Client: The target is a hemerythrin-like domain-containing protein from Paenibacillus, possibly just one domain of it: MTTKANLQLSLGRLRDDHSKLREAAARAFRLADAVKNCPEAIDWTRIRQVEQCAAELGTELVRHGKWEDEELFPLLTELFPIERHPDLPTSLWMLEKAHQTADQCYRAYVHDMQAYCELRDEQLLRLGMTELIHVCRLVRRQLEEETELLIPMCELRTSM

The starting minibinder is: MSERERIKAIVERALEREGLEDLPPEVKGVIVYHLLLLKDVFELSDEELEKIAEKALEIYGPEMTPEIAWELFEQILFGGGDGLYRNWLKD

Modelled complex:
Amino acid sequence: MTTKANLQLSLGRLRDDHSKLREAAARAFRLADAVKNCPEAIDWTRIRQVEQCAAELGTELVRHGKWEDEELFPLLTELFPIERHPDLPTSLWMLEKAHQTADQCYRAYVHDMQAYCELRDEQLLRLGMTELIHVCRLVRRQLEEETELLIPMCELRTSM
Amino acid sequence: MSERERIKAIVERALEREGLEDLPPEVKGVIVYHLLLLKDVFELSDEELEKIAEKALEIYGPEMTPEIAWELFEQILFGGGDGLYRNWLKD
């Protein structure tokens, strides 16, 4: 498969992953915000909805980050030599670190929600919803950074 | 002026006040990213973000690397049960 074909596939996947992540984060945010602001109206149906949306977001986040770290970023490093793109290695390093930050926050959410389900402490529910809201905001920031850096790079090489 | 351009201006002002305009662009990039993130996550004002930038630069000064900046800002984001960055804003 040619270098241009490899970048075309990567651009397609970036756009697809970004669309899925934006939608998943938006759904998780709306549900978490509603629970956080109106805890007295919460039942298990609402909590399951939040956890289901959060799990979808977490799954897509891990899948996307792993693909970027293991496949896309190595490809870009080969195609955009440091001699002509001296800022690229640091920029990719920052995106890899951002993946780790979002994952860390998501794991904190999962941990605190497990504790909530065991202890039924409403403060743990509030903490978990706050953490999930933070995950959603971290994801949106990550996608903005990727849009500014990665999409132009893939478009430039595919149009050549 | 876009949000990113405002945050870049905040970082440049903090660098000027600390005499650190010569820090590598990659360090500046890490700081800009984290101020954008802190603004998103904690809904901080531009004034609060500038104080945080100044404090971060005071701690490490010319020794700041991208890795050090990242570790410091992660401590600001996740660390300190007592709200480390809130103590900085009270100064």

Consultant: All the structures and outcomes here come from computational predictions assessed at the binding interface, not from measurements.

Client: What does the trial of Y33->P + L36->M in the binder do?

Consultant: It is predicted to be harmful. Binder Y33, in helix 2, lies against target M94, R141 and E145, whereas proline reaches only M94. Position 36 touches target R141 either way. Lost reach and proline's tendency to disrupt helices are plausible causes, though the replacements aren't separated.

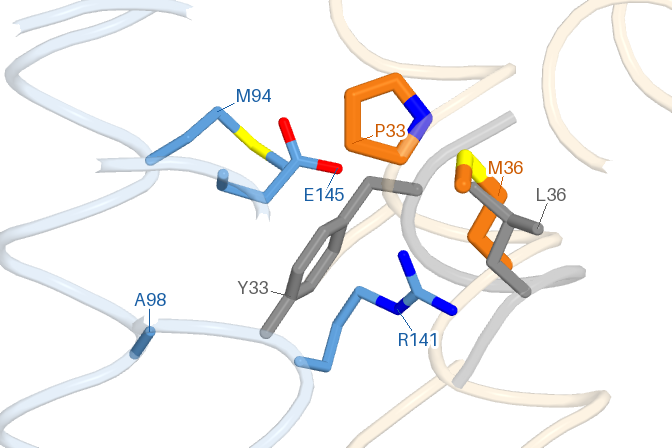
Y33->P + L36->M near target M94, A98, R141 and E145, with old side chains gray, new ones orange and target residues blue. Each close-up shows one of several predicted models, with close polar atoms joined by dashes; a bond that most other predictions lack is treated as absent in the text.

Client: What about G29->I?

Consultant: This is expected to help, and it becomes the best design so far. Glycine in helix 2 only grazes target M94, while isoleucine rests against target D87. The added side chain probably fills empty space, and may also steady the helix.

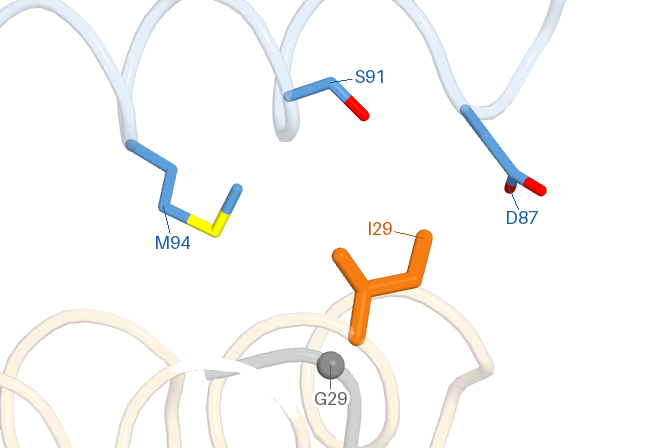
G29->I with target D87, S91 and M94.

Client: How does L36->R + D40->F fare?

Consultant: It is predicted to be very harmful, and the binder can no longer be placed reliably. In the best design so far, L36 leans on target R141, and D40 forms salt bridges with target R140 and R141. Removing an acid and adding a positive charge beside those arginines probably suits them poorly.

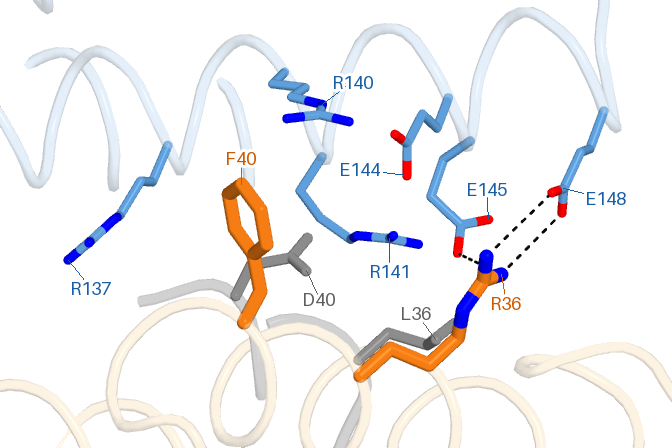
L36->R + D40->F with target R137, R140, R141, E144, E145 and E148.

Client: And F73->N, in helix 4?

Consultant: That is expected to hurt. The phenylalanine sits against target L138, but asparagine finds no lasting partner, and binder E74 loses its hydrogen bond to target T101. A small polar side chain seems a poor match for this hydrophobic spot.

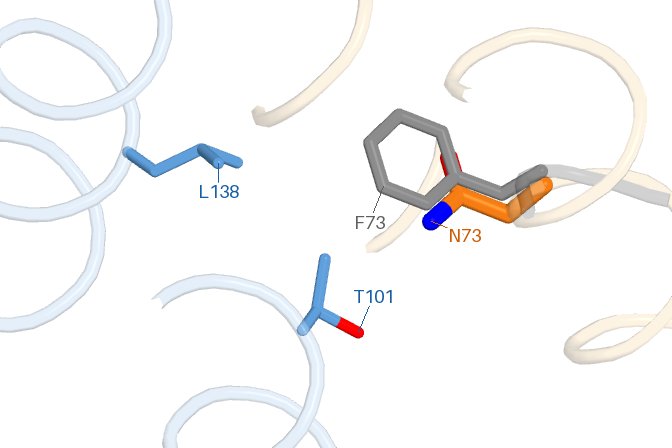
F73->N with target T101 and L138.

Client: What happens with L20->V?

Consultant: It is predicted to be harmless, with no real gain, so L20 stays. Neither side chain at this loop position keeps contact with the target.

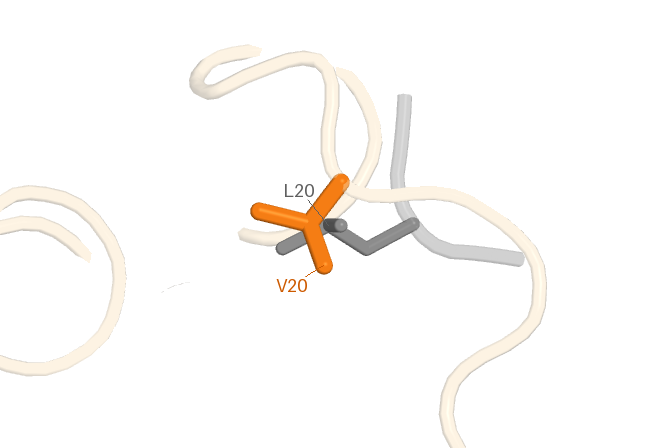
L20->V, with no target residue close enough to draw.

Client: What about R4->A + E67->D?

Consultant: The pair is expected to hurt. Binder R4, in helix 1, forms a salt bridge with target E145, despite lying near the positive R141; alanine loses that bridge. In helix 4, E67 rests on target W93, while the shorter aspartate only brushes W93 and K97. Either loss could be responsible.

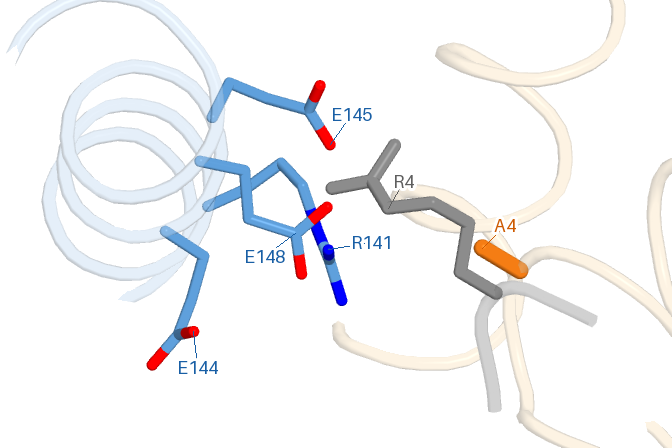
R4->A with target R141, E144, E145 and E148.

Client: How about V30->A + Y33->M?

Consultant: Together they are predicted to be helpful, and both are carried forward. Position 30 gives up contact with target W93 and just skims M94. Methionine at 33 keeps target M94 and E145 but lets go of A98 and R141. The thinner contacts don't explain the gain, though a flexible methionine may fit more easily than tyrosine.

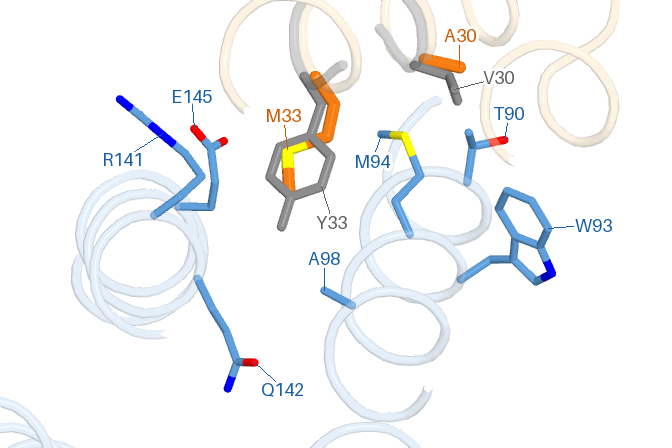
V30->A + Y33->M with target T90, W93, M94, A98, R141, Q142 and E145.

Client: What does F42->V do?

Consultant: It is expected to hurt badly. Binder F42, at the end of helix 2, lies against target H134, which valine fails to reach. Neighboring binder V41 also loses its backbone hydrogen bond to target R137 and its contact with L138. The aromatic ring appears to anchor this whole stretch.

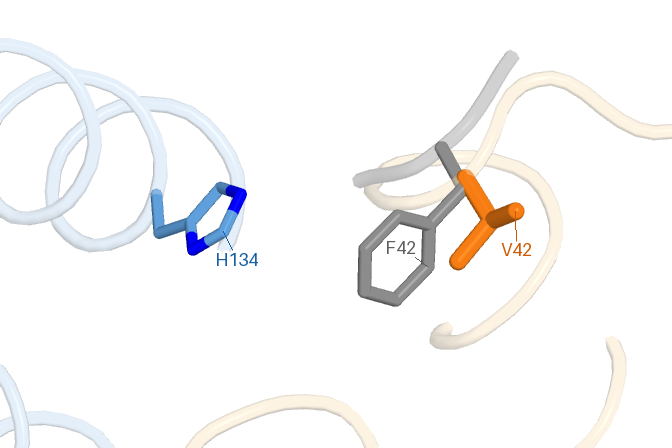
F42->V with target H134.

Client: And D82->E?

Consultant: This one is predicted to be harmful. Neither acid at this loop position engages the target steadily, so the contacts offer no explanation.

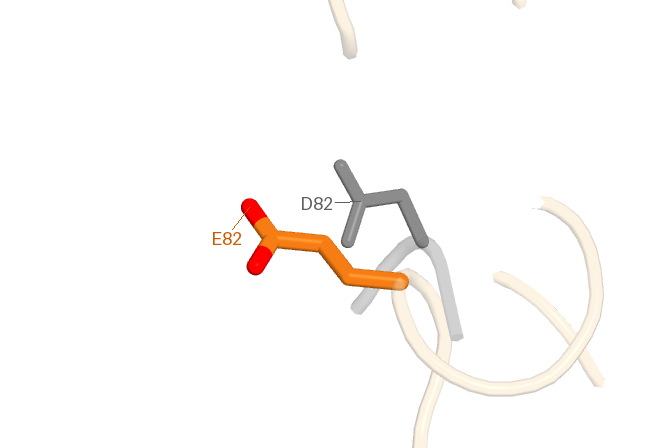
D82->E, with no target residue near enough to show.

Client: What comes of P25->L + V41->D?

Consultant: That trial is predicted to be severely harmful, leaving no trustworthy model of the complex. In helix 2, P25 hardly meets target D87, while V41 nestles against target H134 and L138 and hydrogen-bonds to R137 through the backbone. Burying a charge at 41 is the likelier problem, but P25->L may contribute.

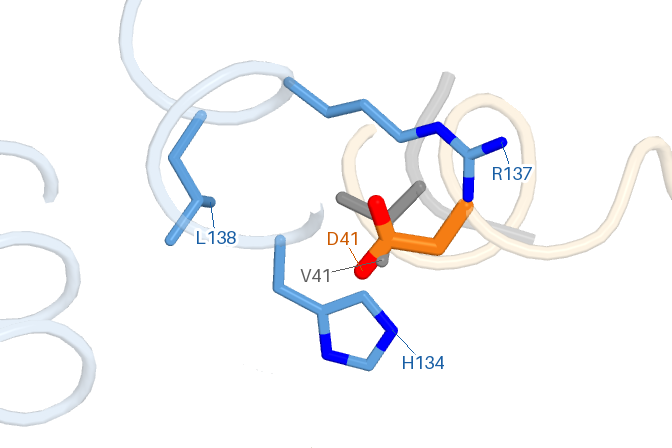
V41->D with target H134, R137 and L138.

Client: What about A14->V + H34->S?

Consultant: These are expected to help, giving a new best design so far. Position 14, in helix 1, stays clear of the target. In helix 2, H34 has no steady contact and serine only grazes target M94, while binder F73 loses target L138. These contacts don't account for the improvement; it may arise within the binder.

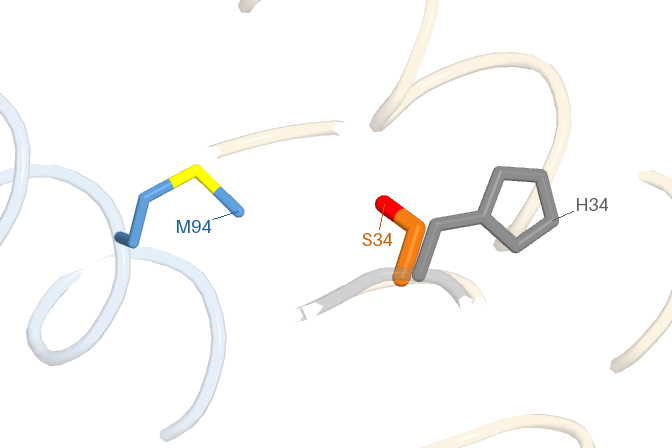
H34->S with target M94.

Client: How does I29->S + F73->Y do?

Consultant: The combination is predicted to be very harmful. Binder I29 now covers target D87 and T90, whereas serine leaves both and only brushes M94. Position 73 touches target T101 with either ring. Losing isoleucine's bulk is a plausible cause, given the earlier gain over glycine, though tyrosine's hydroxyl could also matter.

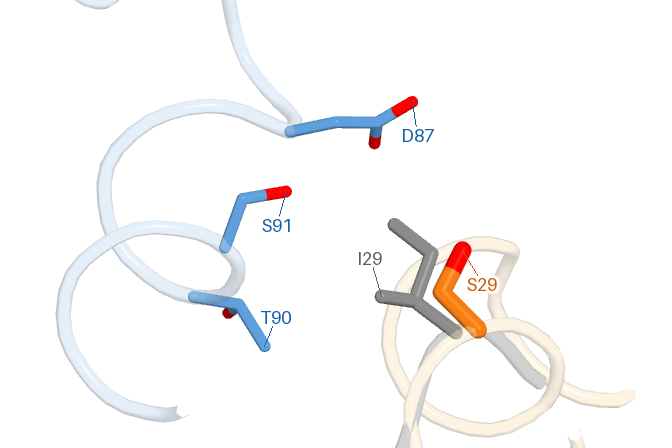
I29->S with target D87, T90 and S91.

Client: And E26->V + F42->M?

Consultant: They are expected to hurt. Valine at 26, in helix 2, keeps the glutamate's contact with target T90 and adds D87, but methionine at 42 loses target H134. That echoes F42->V and points to the missing ring, although this trial doesn't isolate it.

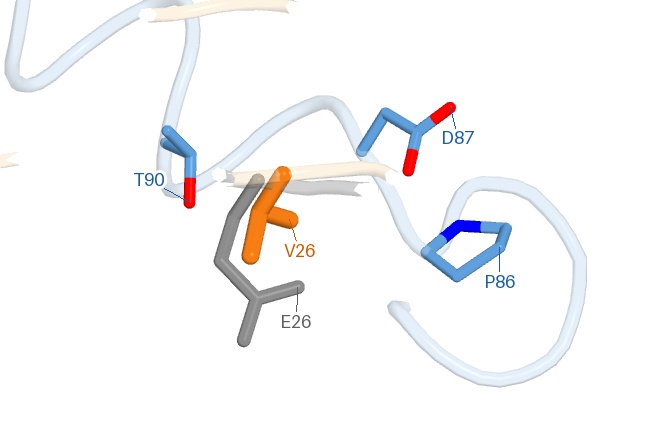
E26->V with target P86, D87 and T90.

Client: What about E3->V + L37->S?

Consultant: This pair is predicted to be helpful, and both replacements are kept. In helix 1, E3 gives up its salt bridge with target R141, and valine has no steady contact. In helix 2, L37 presses on R141, which serine scarcely reaches. Meanwhile binder W70 settles against target T101, and F73 regains target L138. Perhaps helix 4 seats better, but neither replacement can be credited alone.

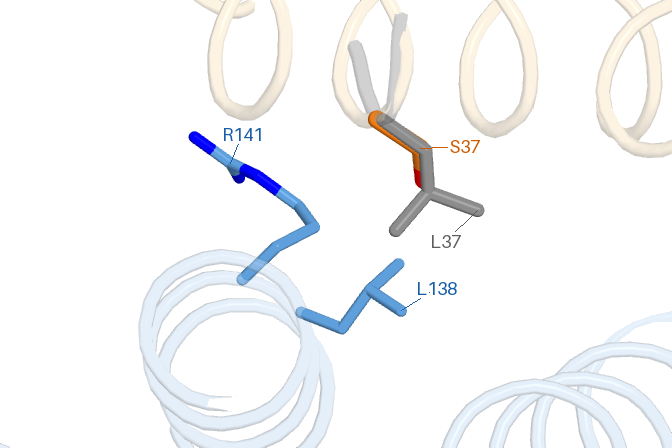
L37->S with target L138 and R141.

Client: What does L89->I change?

Consultant: It is predicted to be harmless but no better, so it isn't kept. Neither leucine nor isoleucine at this helix 5 position has a lasting target contact.

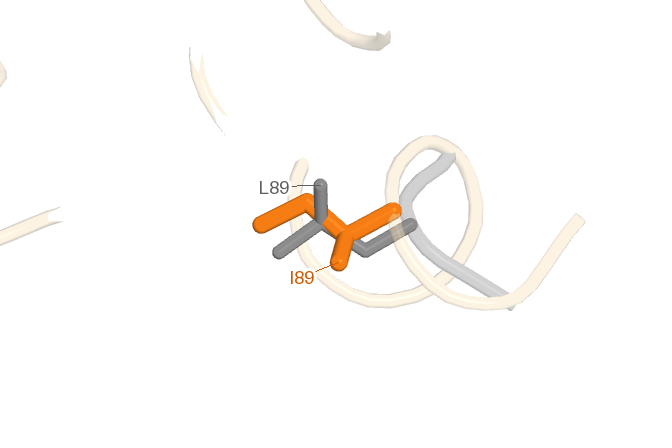
L89->I, with no target residue in drawing range.

Client: And S2->T + V32->L?

Consultant: They are expected to make little difference and aren't carried forward. Loop position 2 and helix 2 position 32 lack steady target contacts before and after. Binder M33 picks up target L95, without evident benefit.

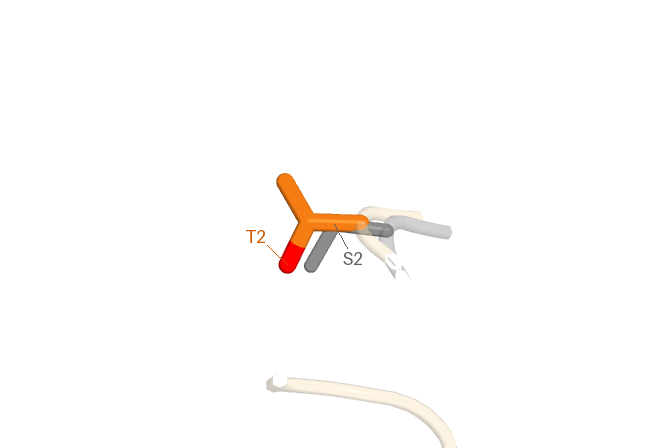
S2->T, with no target residue close enough to draw.

Client: Which design is best overall?

Consultant: The one carrying E3->V + A14->V + G29->I + V30->A + Y33->M + H34->S + L37->S. It is predicted to be far better than the start, with a confidently modelled interface: MSVRERIKAIVERVLEREGLEDLPPEVKIAIVMSLLSLKDVFELSDEELEKIAEKALEIYGPEMTPEIAWELFEQILFGGGDGLYRNWLKD

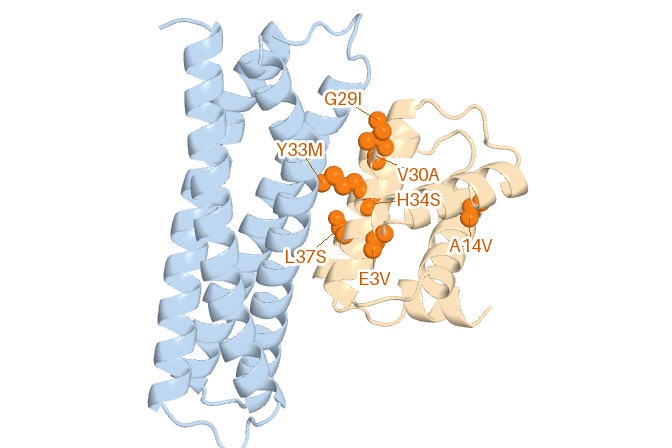
The whole final complex, with the target pale blue, the binder pale orange and side chains that differ from the start as orange spheres.

Client: So what does this target want from a binder?

Consultant: The predictions favor hydrophobic packing from helices 2 and 4, with complementary charges alongside. The clearest single-replacement evidence supports a bulky isoleucine at binder 29 against target D87, an aromatic ring at 42 against target H134, and a large hydrophobe at 73 near target L138.

Paired trials suggest keeping binder V41 against target H134 and L138, L36 and the acidic D40 against target R141, the basic R4 by target E145, and E67 on target W93. They also favor methionine at 33, on target M94, with small side chains at 30, 34 and 37.

Other contacts persist without being tested directly. Binder E43 pairs with target R137, W70 spans target M94, K97, A98 and T101, E74 hydrogen-bonds to target T101, and F78 covers target T101, Q104 and C105.

The predictions argue against losing the ring at binder 42 or putting small polar residues at 29 or 73. Less certainly, they disfavor proline at 33, a charge at 41, and a more positive surface facing the target's arginines. More contacts aren't automatically better, and even a conservative replacement away from the interface, such as D82->E, can be predicted to hurt.